The target is a TetR/AcrR family transcriptional regulator from Acetobacteraceae.

Target sequence: MTGATSSDAIISAFWRVLADRGWHGVTMRGIAAEAGIPLAELRRSFDGPQAILAAHGRTVDAAVLEGTVDDPSASARDRLFDVLMRRLDALQPDRAGVVRLMHDLPTAPLLALQLSTQMLPSMAWMLEAAGLDATGPSGLLRAKGLGTVWLAGLRAWEKDESADLSATMAALDRALDRADRIARMFGFAPREPAAASAGHTSPIETLDESGAAADPV

Starting nanobody, numbered sequentially: QWQLVESGGGLVQAGGSLRLSCTASGFILSRYVTGWYRQTAGNEREWVAFIGFAGTTVYADSVKGRFTISRDNAKNTVYLQMNSLKPEDTAVYYCAAARFDLDDDERGMKPYWGQGTPVTVSS

This is the structural model for those sequences.
Amino acid sequence: MTGATSSDAIISAFWRVLADRGWHGVTMRGIAAEAGIPLAELRRSFDGPQAILAAHGRTVDAAVLEGTVDDPSASARDRLFDVLMRRLDALQPDRAGVVRLMHDLPTAPLLALQLSTQMLPSMAWMLEAAGLDATGPSGLLRAKGLGTVWLAGLRAWEKDESADLSATMAALDRALDRADRIARMFGFAPREPAAASAGHTSPIETLDESGAAADPV
Amino acid sequence: QWQLVESGGGLVQAGGSLRLSCTASGFILSRYVTGWYRQTAGNEREWVAFIGFAGTTVYADSVKGRFTISRDNAKNTVYLQMNSLKPEDTAVYYCAAARFDLDDDERGMKPYWGQGTPVTVSS
Repeated sequence: MTGATSSDAIISAFWRVLADRGWHGVTMRGIAAEAGIPLAELRRSFDGPQAILAAHGRTVDAAVLEGTVDDPSASARDRLFDVLMRRLDALQPDRAGVVRLMHDLPTAPLLALQLSTQMLPSMAWMLEAAGLDATGPSGLLRAKGLGTVWLAGLRAWEKDESADLSATMAALDRALDRADRIARMFGFAPREPAAASAGHTSPIETLDESGAAADPV
Repeated sequence: QWQLVESGGGLVQAGGSLRLSCTASGFILSRYVTGWYRQTAGNEREWVAFIGFAGTTVYADSVKGRFTISRDNAKNTVYLQMNSLKPEDTAVYYCAAARFDLDDDERGMKPYWGQGTPVTVSS
């Protein structure tokens, strides 16, 4: 209950301050006041607001990984849909702050750069969560392609105030469909990991070194 | 074959508590937005609480602070803990699970409904 509670409370306070004051109004003093902790305690945990934002990203990715359902009958596309919907759901508690951050990005180029550099590793982790190959140059292209899907989903989510996120789900489906067509055209379509991982794949078949699904693609 | 089965309804005095359960068979609840609706006689169903893919909860204003939704993934079951019940909470409570169906033939939101469990809160 110790370190995790402290870090979560700081991250929540960060988002509340951001929601209220915008990115340019975020200060460590403001975060500490909102969290109800001394500045010295905040300094022990984080170097600055950018570090808190990065920690939040890792927390979101971890939550997605923890919630992963191993369903061998589900297609790669369906697994990616689930993973990205889970990621969006993990953002819901801090929605007001996240939406404000998205609004402020055009006036915060260093923040935009930070988020861009962090997106690629996160998307590689999302491929891992979906049980898909994230390795090598092709894995990098898959992660970049998934990043475009993520951004489309995030844009729809920003506007979707429904309890069930139905508009978000529809937008994510369309983005996955577009990305899948592009990936197949250029030869980096989603693929199961190589044979050493095949023990965790469905007995219906193994994905082989050619990258072709034997049946379900 | 796909089913949602509710239980835990009944009669309770105002100020009391009930815990509703909804167990899914034939599908995995954590791949759905799941939750509870309620319906009083002569009215449309109204949503009460939902739990998302990663477990984020949302509540209708009328039940915030009194009701808690939770999910046990190992039991494939969603719960609604109802505390400080009021006569206004009297309704038939329905479990629901929904997600976007990615199948090419029937793309769109696809809900599943339980049969409903009646809850009566007496004054």

All structures and binding effects here are predicted rather than measured, and may be mistaken.

## Step 1: Phe53Glu

The binding prediction for Phe53Glu is a large loss against the starting design, which remains the reference. In the binder's CDR2, Phe53 lies against target Asp82, Met85, Arg86 and Met169, and its backbone hydrogen-bonds to Asp89. The glutamate variant cannot be placed reliably, probably because a carboxylate suits neither the methionines nor the aspartates.

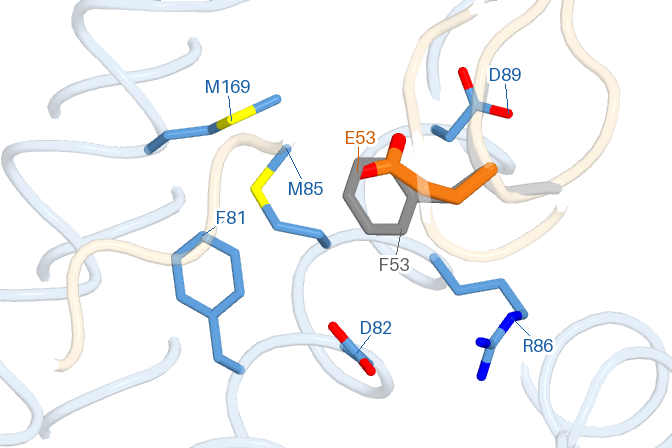
Phe53Glu overlaid on the reference pose, with the old side chain gray, the new one orange and target residues, including Met85 and Met169, blue. Each close-up shows one of several predicted models, with close polar atoms joined by dashes; only those that persist from model to model count as bonds in the text.

## Step 2: Arg99Tyr

The Arg99Tyr variant, compared with the reference, is predicted to bind far worse. Arg99, in CDR3, forms salt bridges with target Asp78 and Asp82 while resting on Phe81. Tyrosine has no charge to pair with those acids, which may be why no convincing complex emerges.

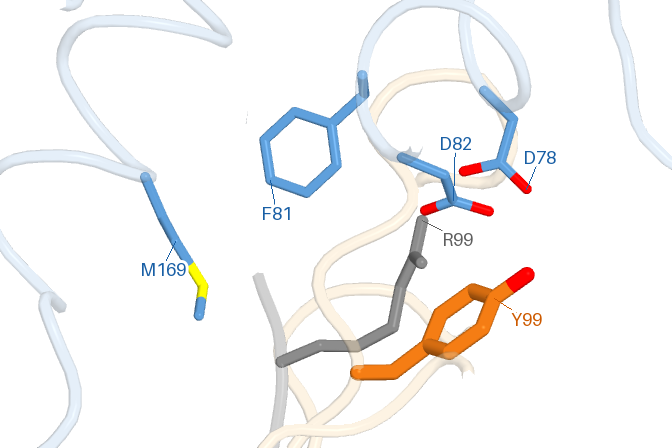
Arg99Tyr overlaid on the reference pose, beside target Asp78, Phe81 and Asp82.

## Step 3: Gly52Ser

With Gly52Ser, modelled binding comes out much weaker than for the reference. The binder's Gly52 only grazes target Asp89, yet serine leaves the binding mode uncertain. So slight a contact does not explain the loss; CDR2 may need glycine's small size or backbone freedom.

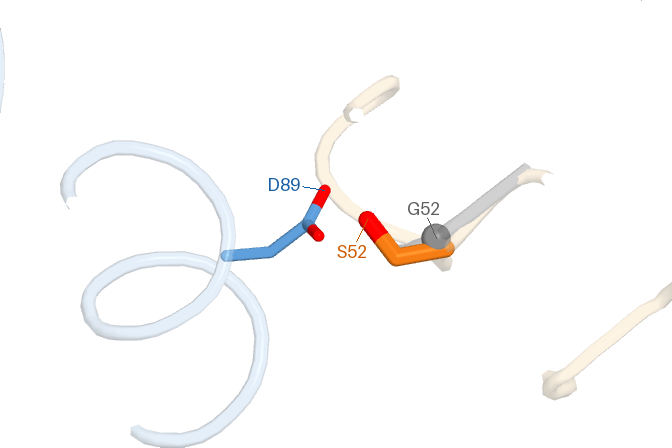
Gly52Ser overlaid on the reference pose, beside target Asp89.

## Step 4: Phe53Tyr

Phe53Tyr amounts to a large predicted setback. Tyrosine meets the same target residues as phenylalanine, but its backbone no longer bonds to Asp89, and binder Arg99 loses its packing against target Phe81. The added hydroxyl seems poorly accommodated, even with the ring preserved.

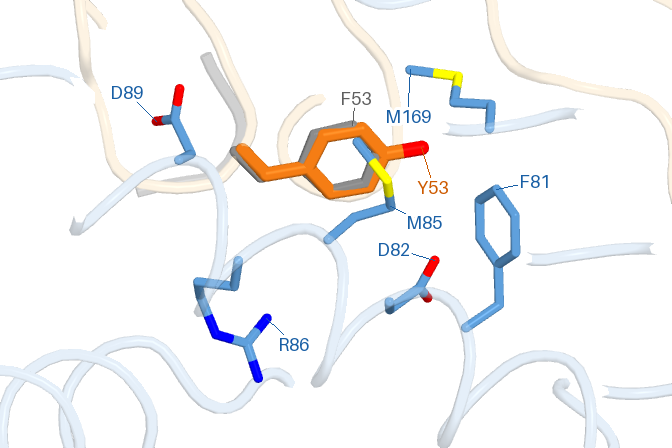
Phe53Tyr among target Asp82, Met85, Arg86, Asp89 and Met169.

## Step 5: Phe100Trp

Phe100Trp is expected to benefit binding, and the variant becomes the reference. Tryptophan keeps this CDR3 position's contacts with target Phe81, Met169, Ala170 and Asp173, and adds a hydrogen bond to Asp173. Binder Arg107 and Met109 also gain packing against target Asp173 and Asp164, respectively. An indole plausibly suits this patch by covering nonpolar surface while offering its NH to the acid.

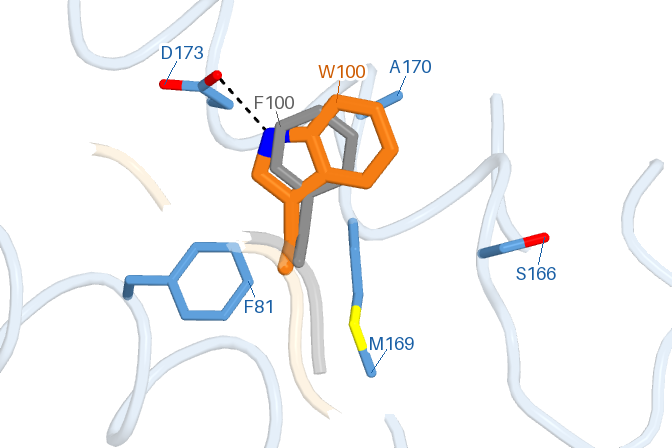
Phe100Trp among target Phe81, Met169, Ala170 and Asp173.

## Step 6: Phe53His

The Phe53His mutation badly hurts predicted binding. Histidine retains target Met85, Arg86 and the backbone bond to Asp89, but gives up Asp82 and Met169. The binder shifts, its Arg99 and Met109 losing their packing against target Phe81 and Asp164, respectively. A smaller, more polar ring apparently fills this site less well.

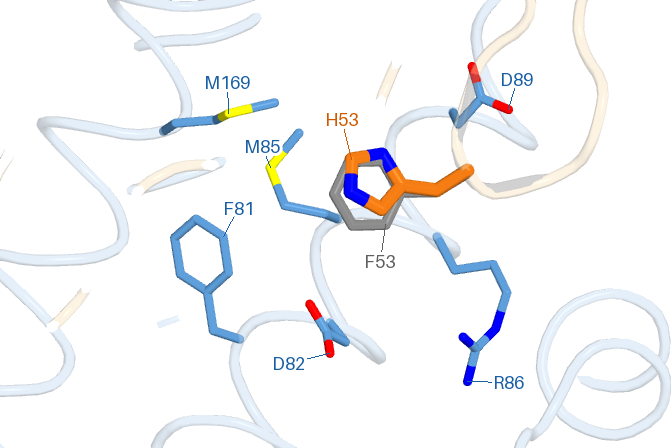
Phe53His among target Asp82, Met85, Arg86 and Met169.

## Step 7: Phe53Arg

For Phe53Arg, the computed result is a large loss. Phenylalanine's fit against target Met85 and Met169 gives way to a complex with no dependable geometry. Despite the nearby aspartates, positive charge seems no substitute for a nonpolar ring.

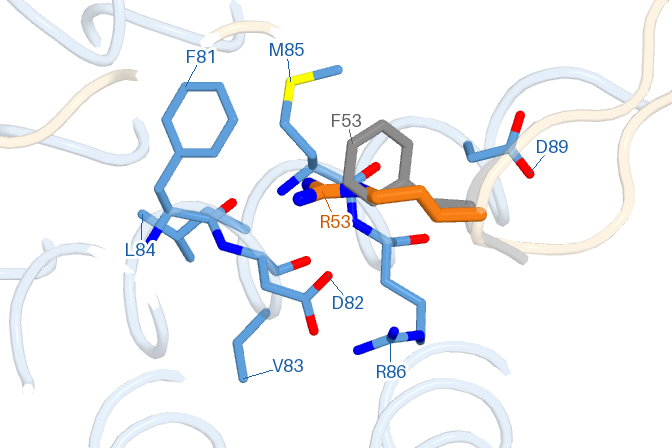
Phe53Arg overlaid on the reference pose, beside target Asp82, Met85 and Arg86.

## Step 8: Ala54Lys

Set against the reference, the Ala54Lys variant is predicted to bind far worse. Binder Ala54 nestles against Arg86, Asp89 and Ala90 on a target helix, with a backbone hydrogen bond to Asp89. Lysine yields no credible placement, perhaps because it is too long for the space and brings its charge near target Arg86.

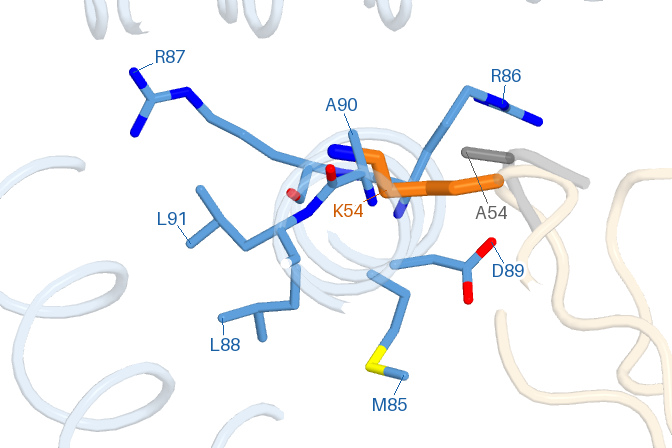
Ala54Lys overlaid on the reference pose, beside target Arg86, Asp89 and Ala90.

## Step 9: Phe53Asp

With Phe53Asp, computed binding is far weaker than for the reference. The ring that spans target Met85 and Met169 is gone, and the binder finds no well-defined position. As with glutamate, lost nonpolar surface and repulsion from target Asp82 and Asp89 are likely causes.

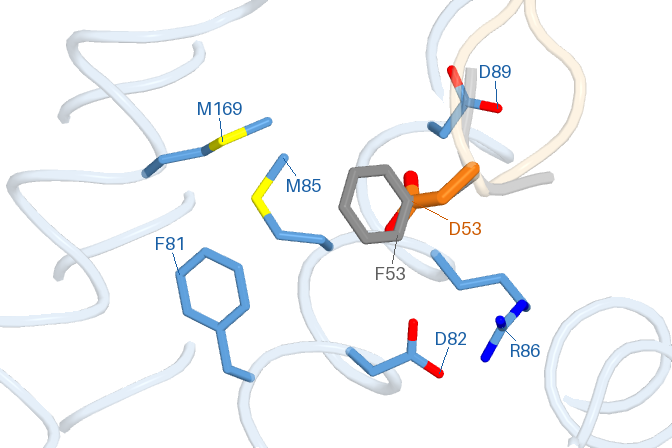
Phe53Asp overlaid on the reference pose, beside target Asp82, Met85, Asp89 and Met169.

## Step 10: Arg99Lys

Arg99Lys is a predicted setback. Lysine preserves the contact with target Phe81 and the salt bridge to Asp82, but not the bridge to Asp78. Binder Arg107 also loses its packing against target Asp173. Charge alone appears insufficient, with arginine's broad guanidinium better able to engage both acids.

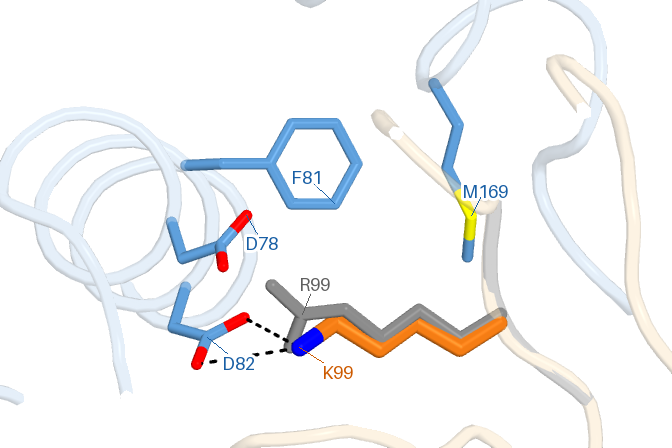
Arg99Lys beside target Asp78, Phe81 and Asp82.

## Step 11: Trp100Leu

Trp100Leu is expected to be highly detrimental to binding. Leucine still touches target Phe81, Met169, Ala170 and Asp173, but cannot hydrogen-bond to Asp173, and binder Met109 parts from target Asp164. Phenylalanine also lacks that bond, so the loss of a broad aromatic face may contribute too.

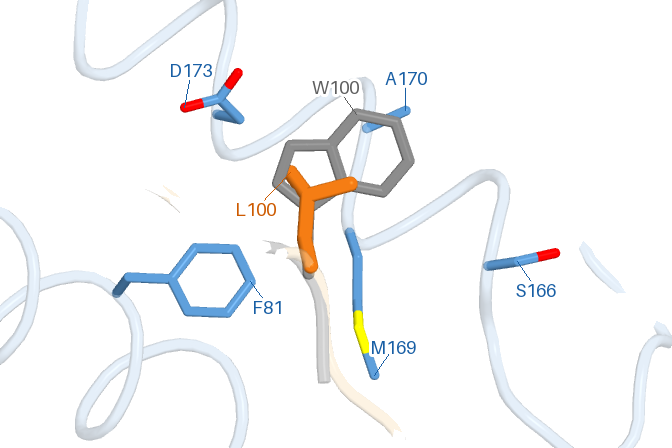
Trp100Leu among target Phe81, Met169, Ala170 and Asp173.

## Step 12: Arg99Ile

The Arg99Ile mutation sharply reduces modelled binding. No trustworthy arrangement replaces the one in which arginine bridges target Asp78 and Asp82. Like tyrosine, isoleucine is uncharged and costs more than lysine, suggesting that charge pairing is central here.

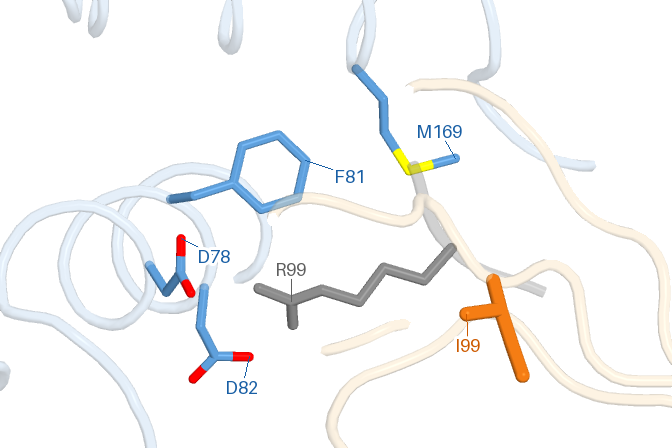
Arg99Ile beside target Asp78, Phe81 and Asp82.

## Step 13: Val58Thr

The binding prediction for Val58Thr is a gain, and it joins Phe100Trp in the reference. Valine and threonine alike only brush target Ala163 from CDR2, though binder Phe50 now also reaches target Asp164. The direct contacts do not explain the gain, which may reflect a subtle adjustment against this target loop.

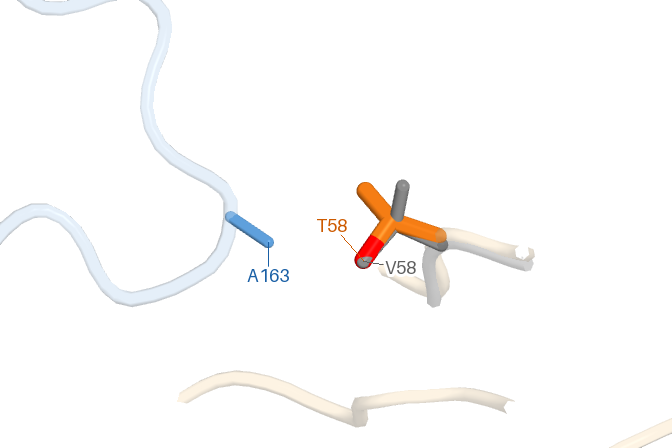
Val58Thr beside target Ala163.

## Step 14: Ala54Lys

Ala54Lys, now compared with the reference carrying Thr58, is predicted to bind far worse. Alanine's close fit to target Arg86, Asp89 and Ala90 again gives way to an unresolved complex, consistent with too little room for lysine.

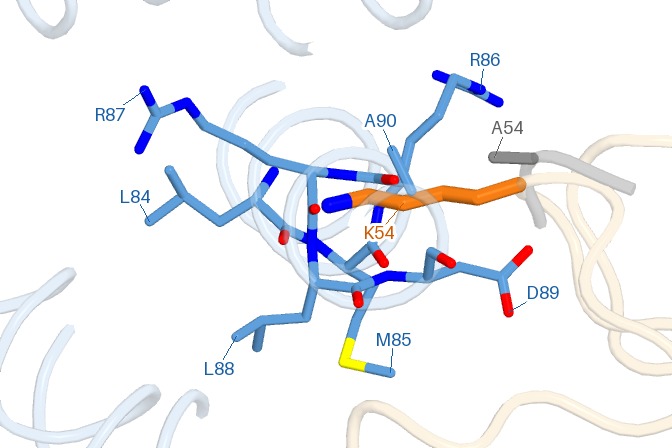
Ala54Lys overlaid on the reference pose, near target Met85, Arg86, Asp89 and Ala90.

## Step 15: Gly55Asp

With Gly55Asp, predicted binding comes out weaker. The backbone bond to target Asp89 survives, binder Thr56 gains a hydrogen bond to that residue, and binder Arg107 gains a salt bridge to target Asp177. However, binder Ser30 loses its backbone bond to target Arg86, and binder Phe50 and Arg99 lose their packing against target Asp164 and Phe81. An acid so near Asp89 may unsettle more than the new bonds repay.

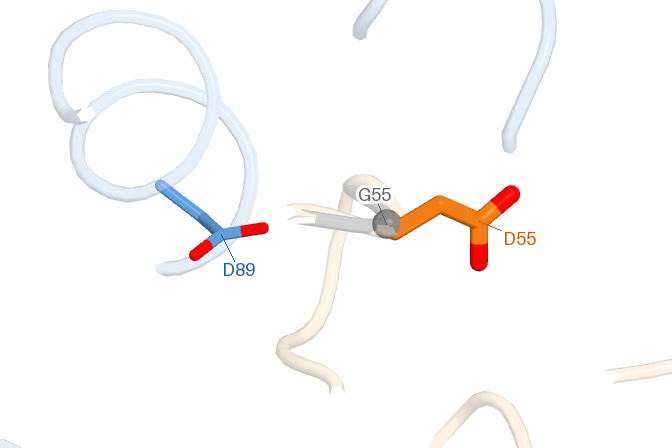
Gly55Asp beside target Asp89.

## Step 16: Phe53Gln

Phe53Gln registers as a large computed setback. Glutamine keeps target Arg86 and the backbone bond to Asp89, but loses Met85 and Met169. The contacts of binder Ser30 with target Arg86 and binder Arg99 with target Phe81 also disappear. Even without a charge, a polar side chain seems a poor partner for the methionines.

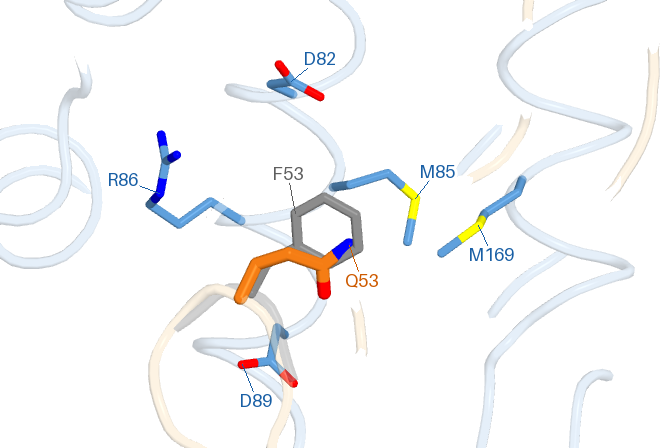
Phe53Gln among target Met85, Arg86, Asp89 and Met169.

## Step 17: Ala98Lys

Ala98Lys is expected to be beneficial for binding, and is carried into the reference. Alanine at this CDR3 position has no lasting contact with the target, whereas lysine forms a salt bridge with target Asp164. Pairing with that loop acid apparently outweighs the loss of binder Ser30's backbone bond to target Arg86.

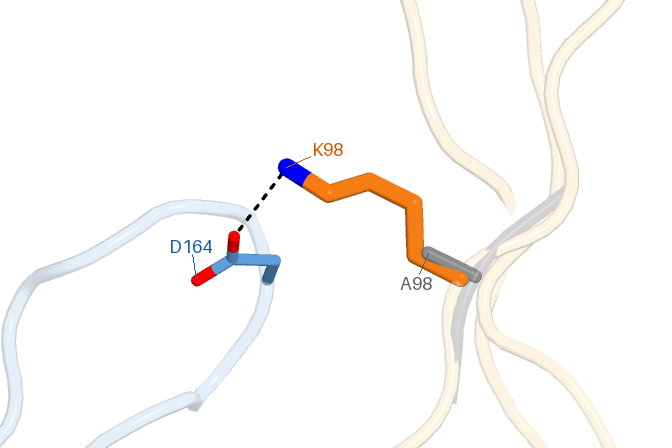
Ala98Lys beside target Asp164.

## Step 18: Thr56Arg

The Thr56Arg mutation hurts predicted binding. Binder Thr56 lies against target Gln92 and Pro93, bonds to Asp89 through its own backbone, and offers its hydroxyl to Asp89's backbone. Arginine loses that side-chain bond and the Pro93 contact, although binder Ser30 and Phe53 gain backbone bonds to target Arg86. A short hydroxyl-bearing residue probably fits this helix end better.

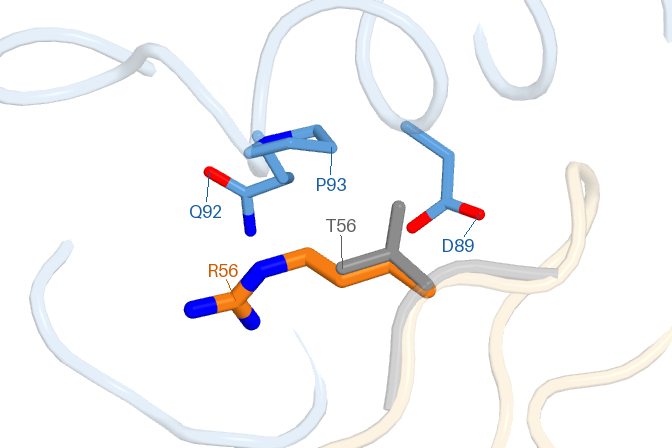
Thr56Arg beside target Asp89, Gln92 and Pro93.

## What the target wants

The best design is Val58Thr/Ala98Lys/Phe100Trp, predicted to bind far better than the start through a confidently modelled interface.

Final sequence: QWQLVESGGGLVQAGGSLRLSCTASGFILSRYVTGWYRQTAGNEREWVAFIGFAGTTTYADSVKGRFTISRDNAKNTVYLQMNSLKPEDTAVYYCAAKRWDLDDDERGMKPYWGQGTPVTVSS

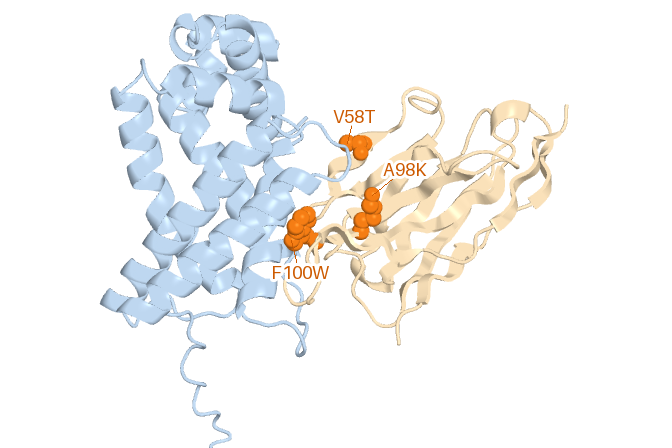
The final complex, with the target pale blue, the binder pale orange and the Val58Thr/Ala98Lys/Phe100Trp side chains as orange spheres.

The predictions favor aromatic rings on the target's nonpolar helical surface: binder Phe53 against Met85 and Met169, and binder Trp100 against Phe81, Met169 and Ala170, with a hydrogen bond to Asp173. Around them, they favor well-placed positive charges, with binder Arg99 pairing with target Asp78 and Asp82, and binder Lys98 with target Asp164. Binder Arg31 and Arg107 also form salt bridges, though neither is tested by mutation.

In CDR2, the predictions favor keeping Gly52, Ala54, Gly55 and Thr56, compact residues in a loop whose backbone grips target Asp89. They also prefer threonine to valine at binder position 58, for reasons that remain unclear.

They argue against polar or charged replacements for binder Phe53, even tyrosine, against leucine at 100, and against giving up arginine at 99, especially for an uncharged residue. Although the site is acidic, added positive charge is predicted to help at binder position 98, where it reaches an aspartate, and to hurt at 53, 54 and 56, where it replaces a close fit.